Editing a minibinder against a Dclasvirinae minor tail protein

The target was a minor tail protein from Dclasvirinae, or possibly one domain of it: MARIEFNYNDIEIRSNIADLERKVDKAVDDTMSYHALEGTKYMKENAPWTDRTTAARNGLHAIPSQPRPGLHEIVFSHTVHYGIWLEIANSGRYQIIMPTVSHEGQLLMQRLRGLFGKLDRMTS

The starting design was a 74-residue minibinder: MKLKKRYKVPIKELWKKKKDDDDDYIFREKKDENGEPVYEVESKDGIVLIFRQLEVYEDDDGNEYYIPRVQLEL

Folding the sequences together gives this model.
């Protein structure tokens, strides 16, 4: 009778690496989602115009996605057709997208540095 | 849809350094794998955020769309 022997340590090591990769991806995804929500809030709270109808302010969104494995993104947008004019006209007097991208990008960098610093200490 | 116009996002000028951390970030203008311009910010720890420019697209009916985004690639 032939016994098939698996290298149990190799299987466990590969499973642990896959679990870590999944946890890191999840933590990054959660971080992106958090900053997308904060970005939406920031844009709506700091948009420099006065709304009569609130359409432009209500149309500001930051939406997270993962277009492919290992690539995470946040898209910051106006959803009203005149949003681009708000952003670039009058020397940027009404711009909100570009300031929000920079604001949330800085906070995102700080949070990611904390996350990966913790992971580095755990795996050392 | 066709690219109508591209506006540069001045990431370095908009990037405000927070007091408590003196880490110097590296700012690079480069092109991605498709030849499209991107702006990278790298920490000394090697974390890279990719900022795309503000691009305006137009469909056949003359409607304008734009897609500014921040990306992280692991």
């Amino acid at each position: 009778m032939a016994r098939i022997e698996f290298n149990y340590n190799d299987i466990e090591i590969r499973s642990n690496i896959a679990d870590l990769e999944r946890k890191v991806d999840k933590a990054v995804d959660d971080t992106m989602s958090y900053h997308a929500l904060e970005g939406t809030k920031y844009m709506k709270e700091n948009a420099p115009w006065t709304d009569r109808t609130t359409a432009a302010r209500n149309g500001l969104h930051a939406i997270p996605s993962q277009p492919r494995p290992g690539l995470h993104e946040i898209v910051f947008s106006h959803t009203v057709h005149y949003g681009i004019w708000l952003e670039i006209a009058n020397s940027g007097r009404y711009q909100i997208i570009m300031p929000t991208v920079s604001h949330e990008g800085q906070l995102l960098m700080q949070r990611l540095r904390g996350l990966f610093g913790k992971l580095d200490r755990m795996t050392s | 849809m066709k690219l109508k116009k591209r506006y540069k996002v001045p990431i370095k000028e908009l990037w405000k350094k927070k007091k408590d951390d003196d880490d110097d970030y590296i700012f690079r203008e480069k092109k991605d794998e498709n030849g499209e311009p991107v702006y990278e910010v790298e920490s000394k720890d090697g974390i890279v955020l990719i900022f795309r420019q503000l691009e305006v697209y137009e469909d056949d009916d003359g409607n304008e769309y734009y897609i500014p985004r921040v990306q992280l690639e692991l």

The site combined an exposed strand edge with a neighbouring helix. The binder's sixth strand paired with the target's backbone from G70 to H78. Its fourth strand and nearby loops covered the target helix bearing V101, M109, L112 and the positively charged R113. All structures and binding outcomes here were computed, not measured. Each variant was built on the running best, initially the starting design.

1. W15F and D21P changed two loop residues. W15 had rested on target G105, Q106 and M109, with a backbone hydrogen bond to S102, while D21 grazed target R113. The pair weakened predicted binding and was dropped. F15 lost the M109 contact and the S102 bond, and P21 made no lasting contact. The smaller ring may have supported the loop less well, though proline could also have reshaped it.

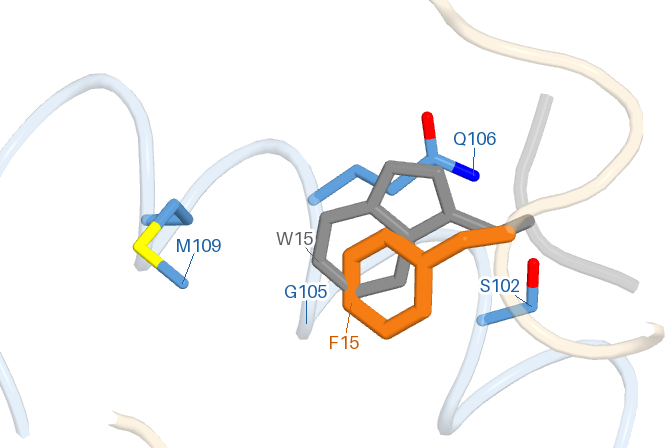
W15F beside target S102, G105, Q106 and M109, with the old side chain gray, the new one orange and target residues blue. The close-ups each come from a single predicted structure, whose polar contacts are dashed; a bond that most other predictions lack is treated as absent in the text.

2. F51S and V70M altered the fourth and sixth strands. F51 had touched target V101 and G105, and V70 target F76 and V101. Relative to the running best, the edits made the modelled interaction far weaker, and neither was kept. The binder could not be placed reliably, leaving no new contacts to inspect. Removing a ring while lengthening its neighbour may have spoiled their shared nonpolar patch.

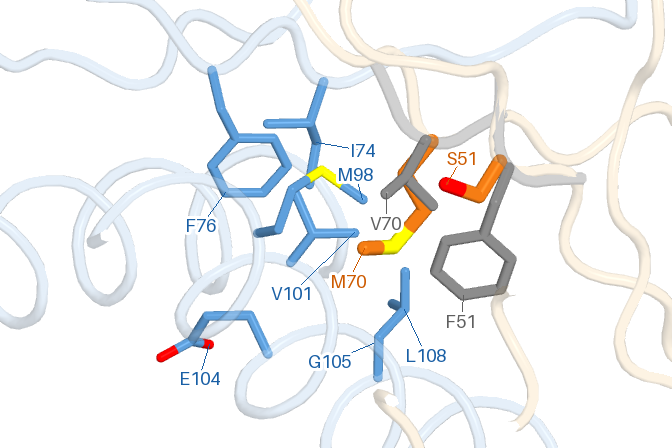
V70M and F51S with target I74, F76, V101 and G105.

3. L14R and L49R replaced two leucines with arginine. L14 had met target M98 and S102, while L49 lay against target G105, L108 and M109. The combination was a large predicted loss for binding and was discarded. No dependable bound arrangement emerged. Burying charge against a largely oily helix face is costly, which could explain trouble at either position.

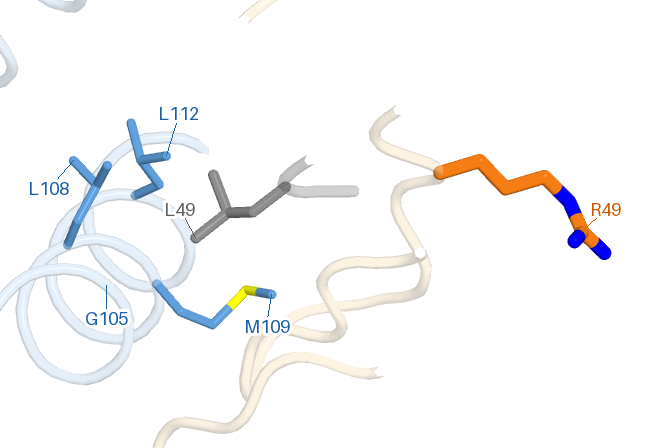
L49R laid onto the earlier design's pose, near target G105, L108, M109 and L112.

4. W15F came next with Q71R. W15 had covered the target helix, and Q71, in the sixth strand, had touched target L71 and hydrogen-bonded to target E73. The computed effect was a looser hold, so the starting design stayed. R71 formed a salt bridge with target E73 but left L71, and F15 again lost target M109 and S102. The new charge pair apparently could not offset those losses.

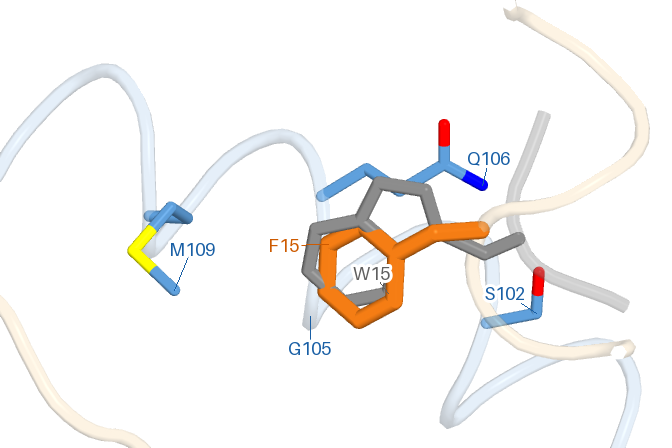
W15F with target S102, G105, Q106 and M109.

5. W15S and V70F shrank one side chain and enlarged another. W15 had lain across target G105, Q106 and M109, and V70 against target F76 and V101. This binder was predicted to underperform the running best by a wide margin and was set aside. Its position on the target was unresolved. Losing the tryptophan's broad surface may have compounded the difficulty of accommodating a ring at position 70.

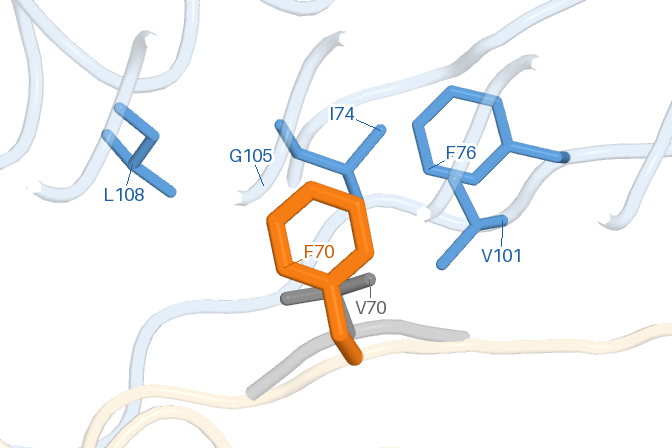
V70F among target I74, F76, V101, G105 and L108.

6. K8E and Y25R changed the charge of two loop positions. K8 had only brushed target M98, whereas Y25 leaned on target M109 and hydrogen-bonded to R113. Judged against the running best, the variant's predicted hold was looser, and it was dropped. Neither new residue made a firm contact, and binder D23 lost its salt bridge to target R113. A positive side chain probably suited that arginine's surroundings less well than tyrosine.

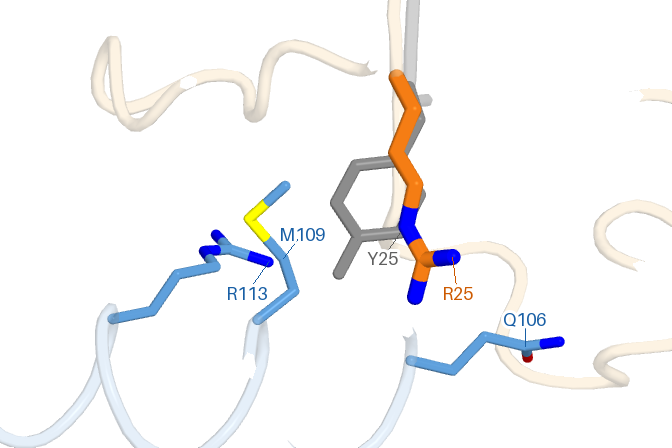
Y25R near target Q106, M109 and R113.

7. K18N and P68S edited a loop and the sixth strand. K18 had skimmed target Q110, while P68 touched target F76 and I97 and shared a backbone hydrogen bond with F76. The edits greatly strengthened predicted binding, and this variant became the running best. N18 had no stable contact, and S68 kept only the backbone bond. Nearby, binder Y66 gained a backbone-to-backbone bond with target H78, and binder Y65 reached target T79. Proline lacks an amide hydrogen and constrains the backbone, so replacing it plausibly improved strand pairing, although K18N was not tested separately.

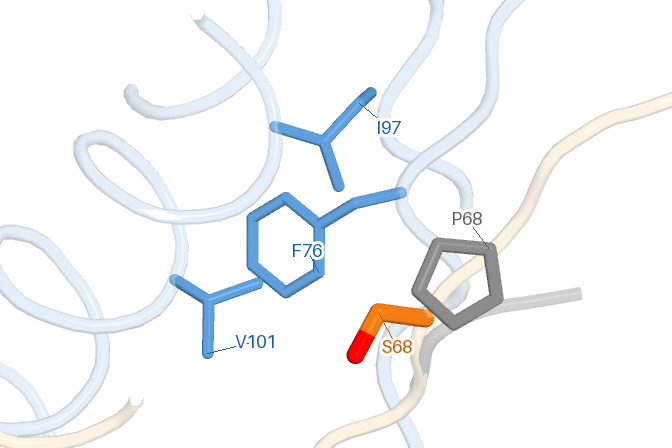
P68S beside target F76, I97 and V101.

8. E13M and L74Y were added to that new design. E13 had lightly touched target Q95, M98 and S102, and the terminal L74 had rested on target V28 and H72. Relative to the running best, the computed interaction was neither clearly stronger nor weaker, so the edits were not retained. M13 settled on target M98, and Y74 added hydrogen bonds to target D25 and H72. Such peripheral bonds may have done little more than replace bonds to water.

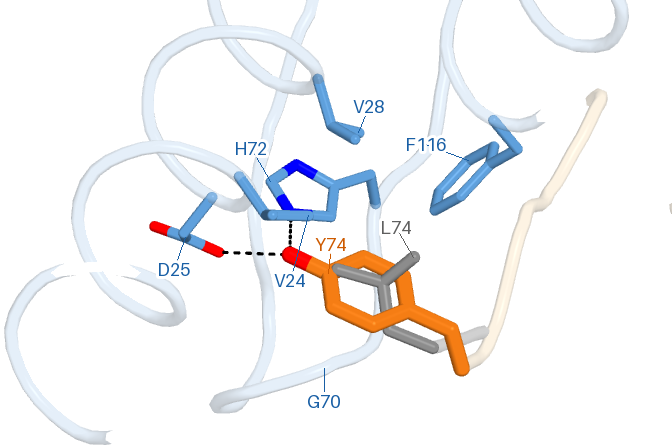
L74Y with target D25, V28, G70 and H72.

9. K44E and D45W changed the loop before the fourth strand. K44 had grazed target R113, and D45 had formed a salt bridge with it. The pair was roughly binding-neutral in the prediction and was not carried forward. E44 made no lasting contact, while W45 lay on target M109 and R113. Added packing may have balanced the lost charge pair.

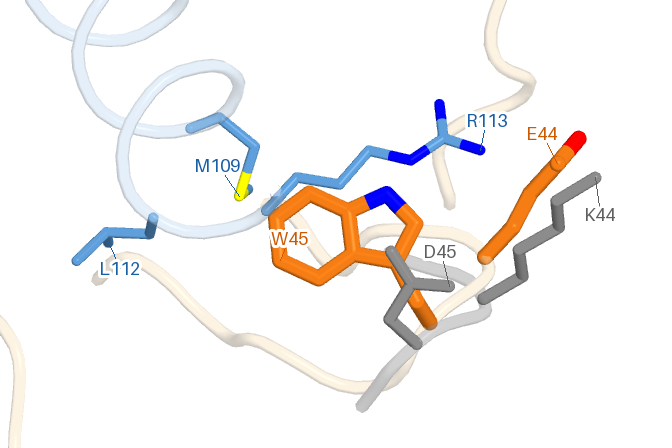
D45W and K44E near target M109, L112 and R113.

10. K16R and F51M altered two contacts with the helix. The backbone of K16 had bonded to target S102 and Q106, and F51 had covered target V101 and G105. The modelled effect was a looser grip, leaving the running best in place. R16 lost both bonds, although neighbouring binder residues picked up S102, and M51 kept only target V101. A flat ring may fill the space over glycine better than a flexible methionine.

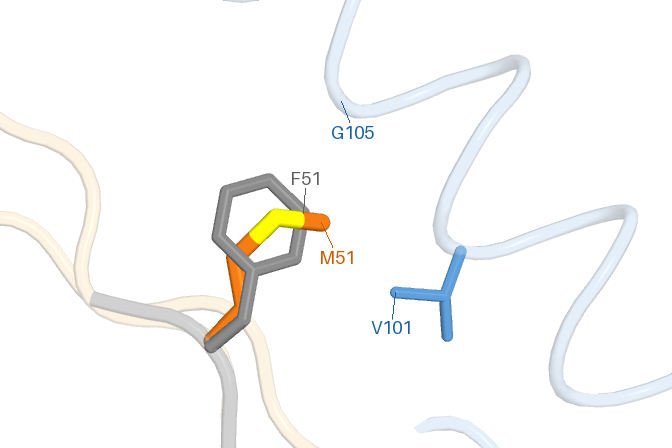
F51M against target V101 and G105.

11. R69D and V70F changed adjacent residues of the sixth strand. R69 had touched target E73 and V75, while V70 met target F76 and bonded to the backbone of I74. This binder was predicted to underperform the running best and was discarded. D69 put negative charge beside target E73. F70 reached further, including to target V101 and L108, but the binder shifted and its Y66 lost the backbone pairing with target H78. Repulsion, crowding or both probably outweighed the extra packing.

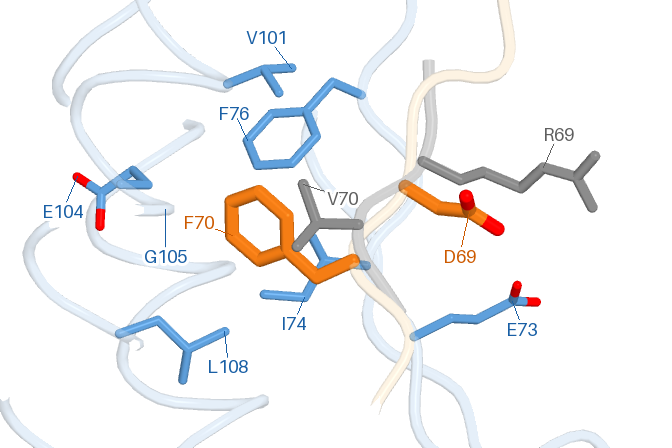
V70F and R69D with target E73, I74, F76, V101 and L108.

12. V70D and E73A edited the same binder strand. V70 had sat against target F76, and the binder's E73 had touched target L71 and formed a salt bridge with target R68. Judged against the running best, the computed hold was far looser, and neither edit was kept. No trustworthy complex was obtained. A carboxylate in a nonpolar pocket was a likely cause, though alanine also removed a charged partner for target R68.

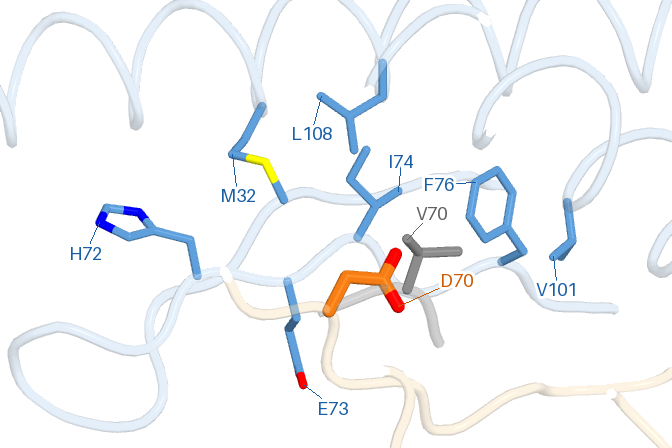
V70D laid onto the earlier design's pose, among target I74, F76, V101 and L108.

13. W15F was paired with S68D. W15 had contacted target Q106 and M109, and S68 had bonded to the backbone of target F76. The edits weakened modelled binding and were dropped. Both new residues preserved those contacts, but binder K16 and Y25 lost hydrogen bonds to the helix. The smaller ring may have unsettled the loop, or aspartate may have been poorly suited to its nonpolar surroundings.

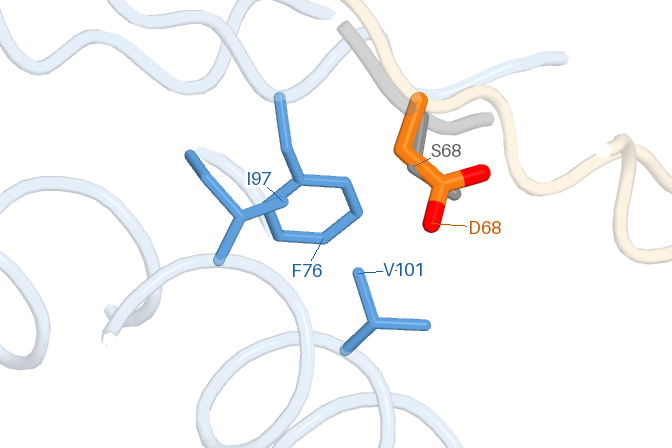
S68D beside target F76, I97 and V101.

14. D23E and L72F enlarged a loop residue and a strand residue. D23 had no regular target contact in the running best, while L72 touched target V28 and L112. Relative to that design, the edits made the predicted interaction stronger, and both joined the running best. E23 formed a salt bridge with target R113, and F72 added target F116 while keeping its earlier contacts. Longer reach and fuller packing could each have contributed.

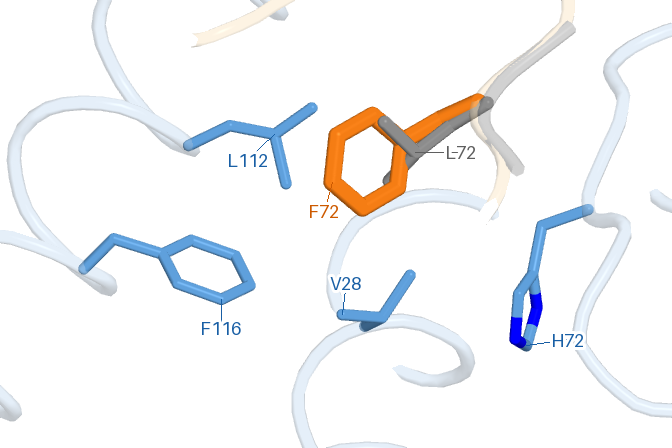
L72F among target V28, H72, L112 and F116.

15. S43D and Q71R introduced charges into the third and sixth strands. S43 had touched target M109 and R113, and Q71 had met target L71 and hydrogen-bonded to target E73. The pair was a predicted loss for binding and was not kept. Yet D43 formed a salt bridge with target R113, as did R71 with target E73. Stripping water from these charges may have cost more than the bridges returned, and binder Y25 also lost its bond to target Q110.

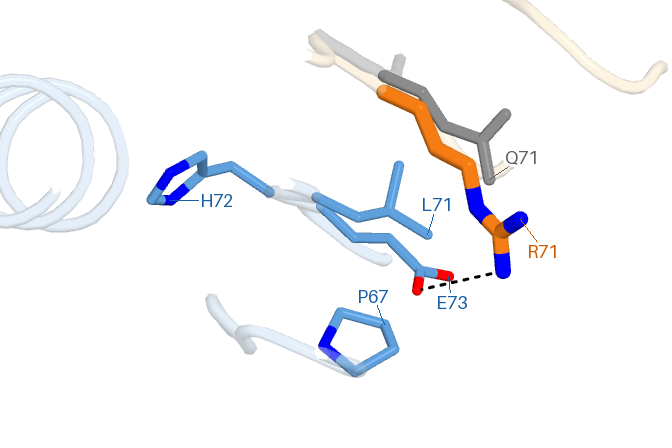
Q71R with target P67, L71, H72 and E73.

16. Y7S and D21T changed the first strand and a loop. Y7 had rested on target I84 and I88, while D21 only brushed target Q106. The expected effect was a looser hold, so the running best stood. S7 no longer reached the isoleucines, and T21 remained marginal. Losing the aromatic cover was the likelier cause, although the edits were not separated.

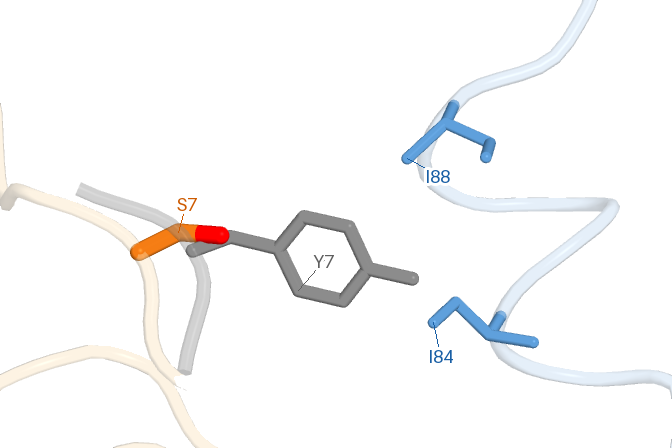
Y7S beside target I84 and I88.

17. W15F and S43D were combined. W15 had lain on target Q106 and M109, and S43 on target M109 and R113. This binder was predicted to underperform the running best and was dropped. Both positions kept their partners and D43 added a salt bridge to target R113, while binder E13 lost target M98 and binder Y25 its bond to target Q110. The contacts at the edited positions did not explain the decline.

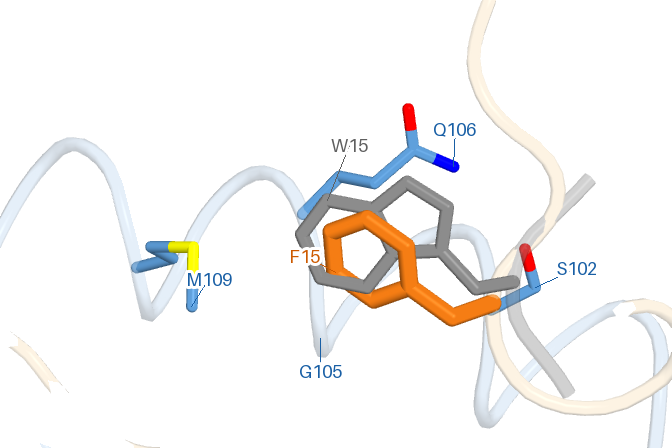
W15F near target S102, G105, Q106 and M109.

The best design overall carried K18N, D23E, P68S and L72F, and was predicted to bind far better than the start: MKLKKRYKVPIKELWKKNKDDDEDYIFREKKDENGEPVYEVESKDGIVLIFRQLEVYEDDDGNEYYISRVQFEL

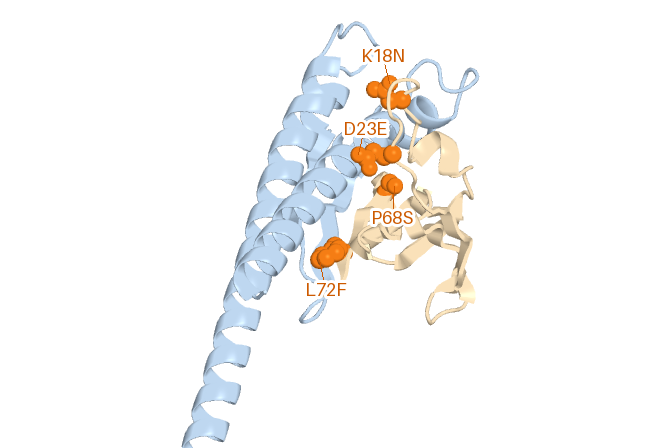
The whole final complex, with the target pale blue, the binder pale orange and side chains that differ from the start as orange spheres.

Above all, the predictions favored a binder strand paired along target G70 to H78, with backbone bonds from binder positions 66, 68, 70, 72 and 74. The preferred designs had serine rather than proline or aspartate at 68, a compact valine at 70, and phenylalanine at 72 reaching target V28, L112 and F116. Binder R69 and E73 faced opposite charges on target E73 and R68, while position 71 remained a neutral glutamine.

Against the helices, the predictions favored nonpolar or aromatic side chains at binder Y7, L14, W15, Y25, L49 and F51, with glutamate at 23 reaching target R113. Binder positions 13, 44, 45 and 74 tolerated the edits tried.

They disfavored variants that put charge into nonpolar patches, placed like charges together, shrank the aromatic anchors or enlarged position 70. Extra salt bridges at binder positions 43 and 71 also came only in weaker-binding models. Because every variant carried two edits, these preferences remain inferences about the individual positions.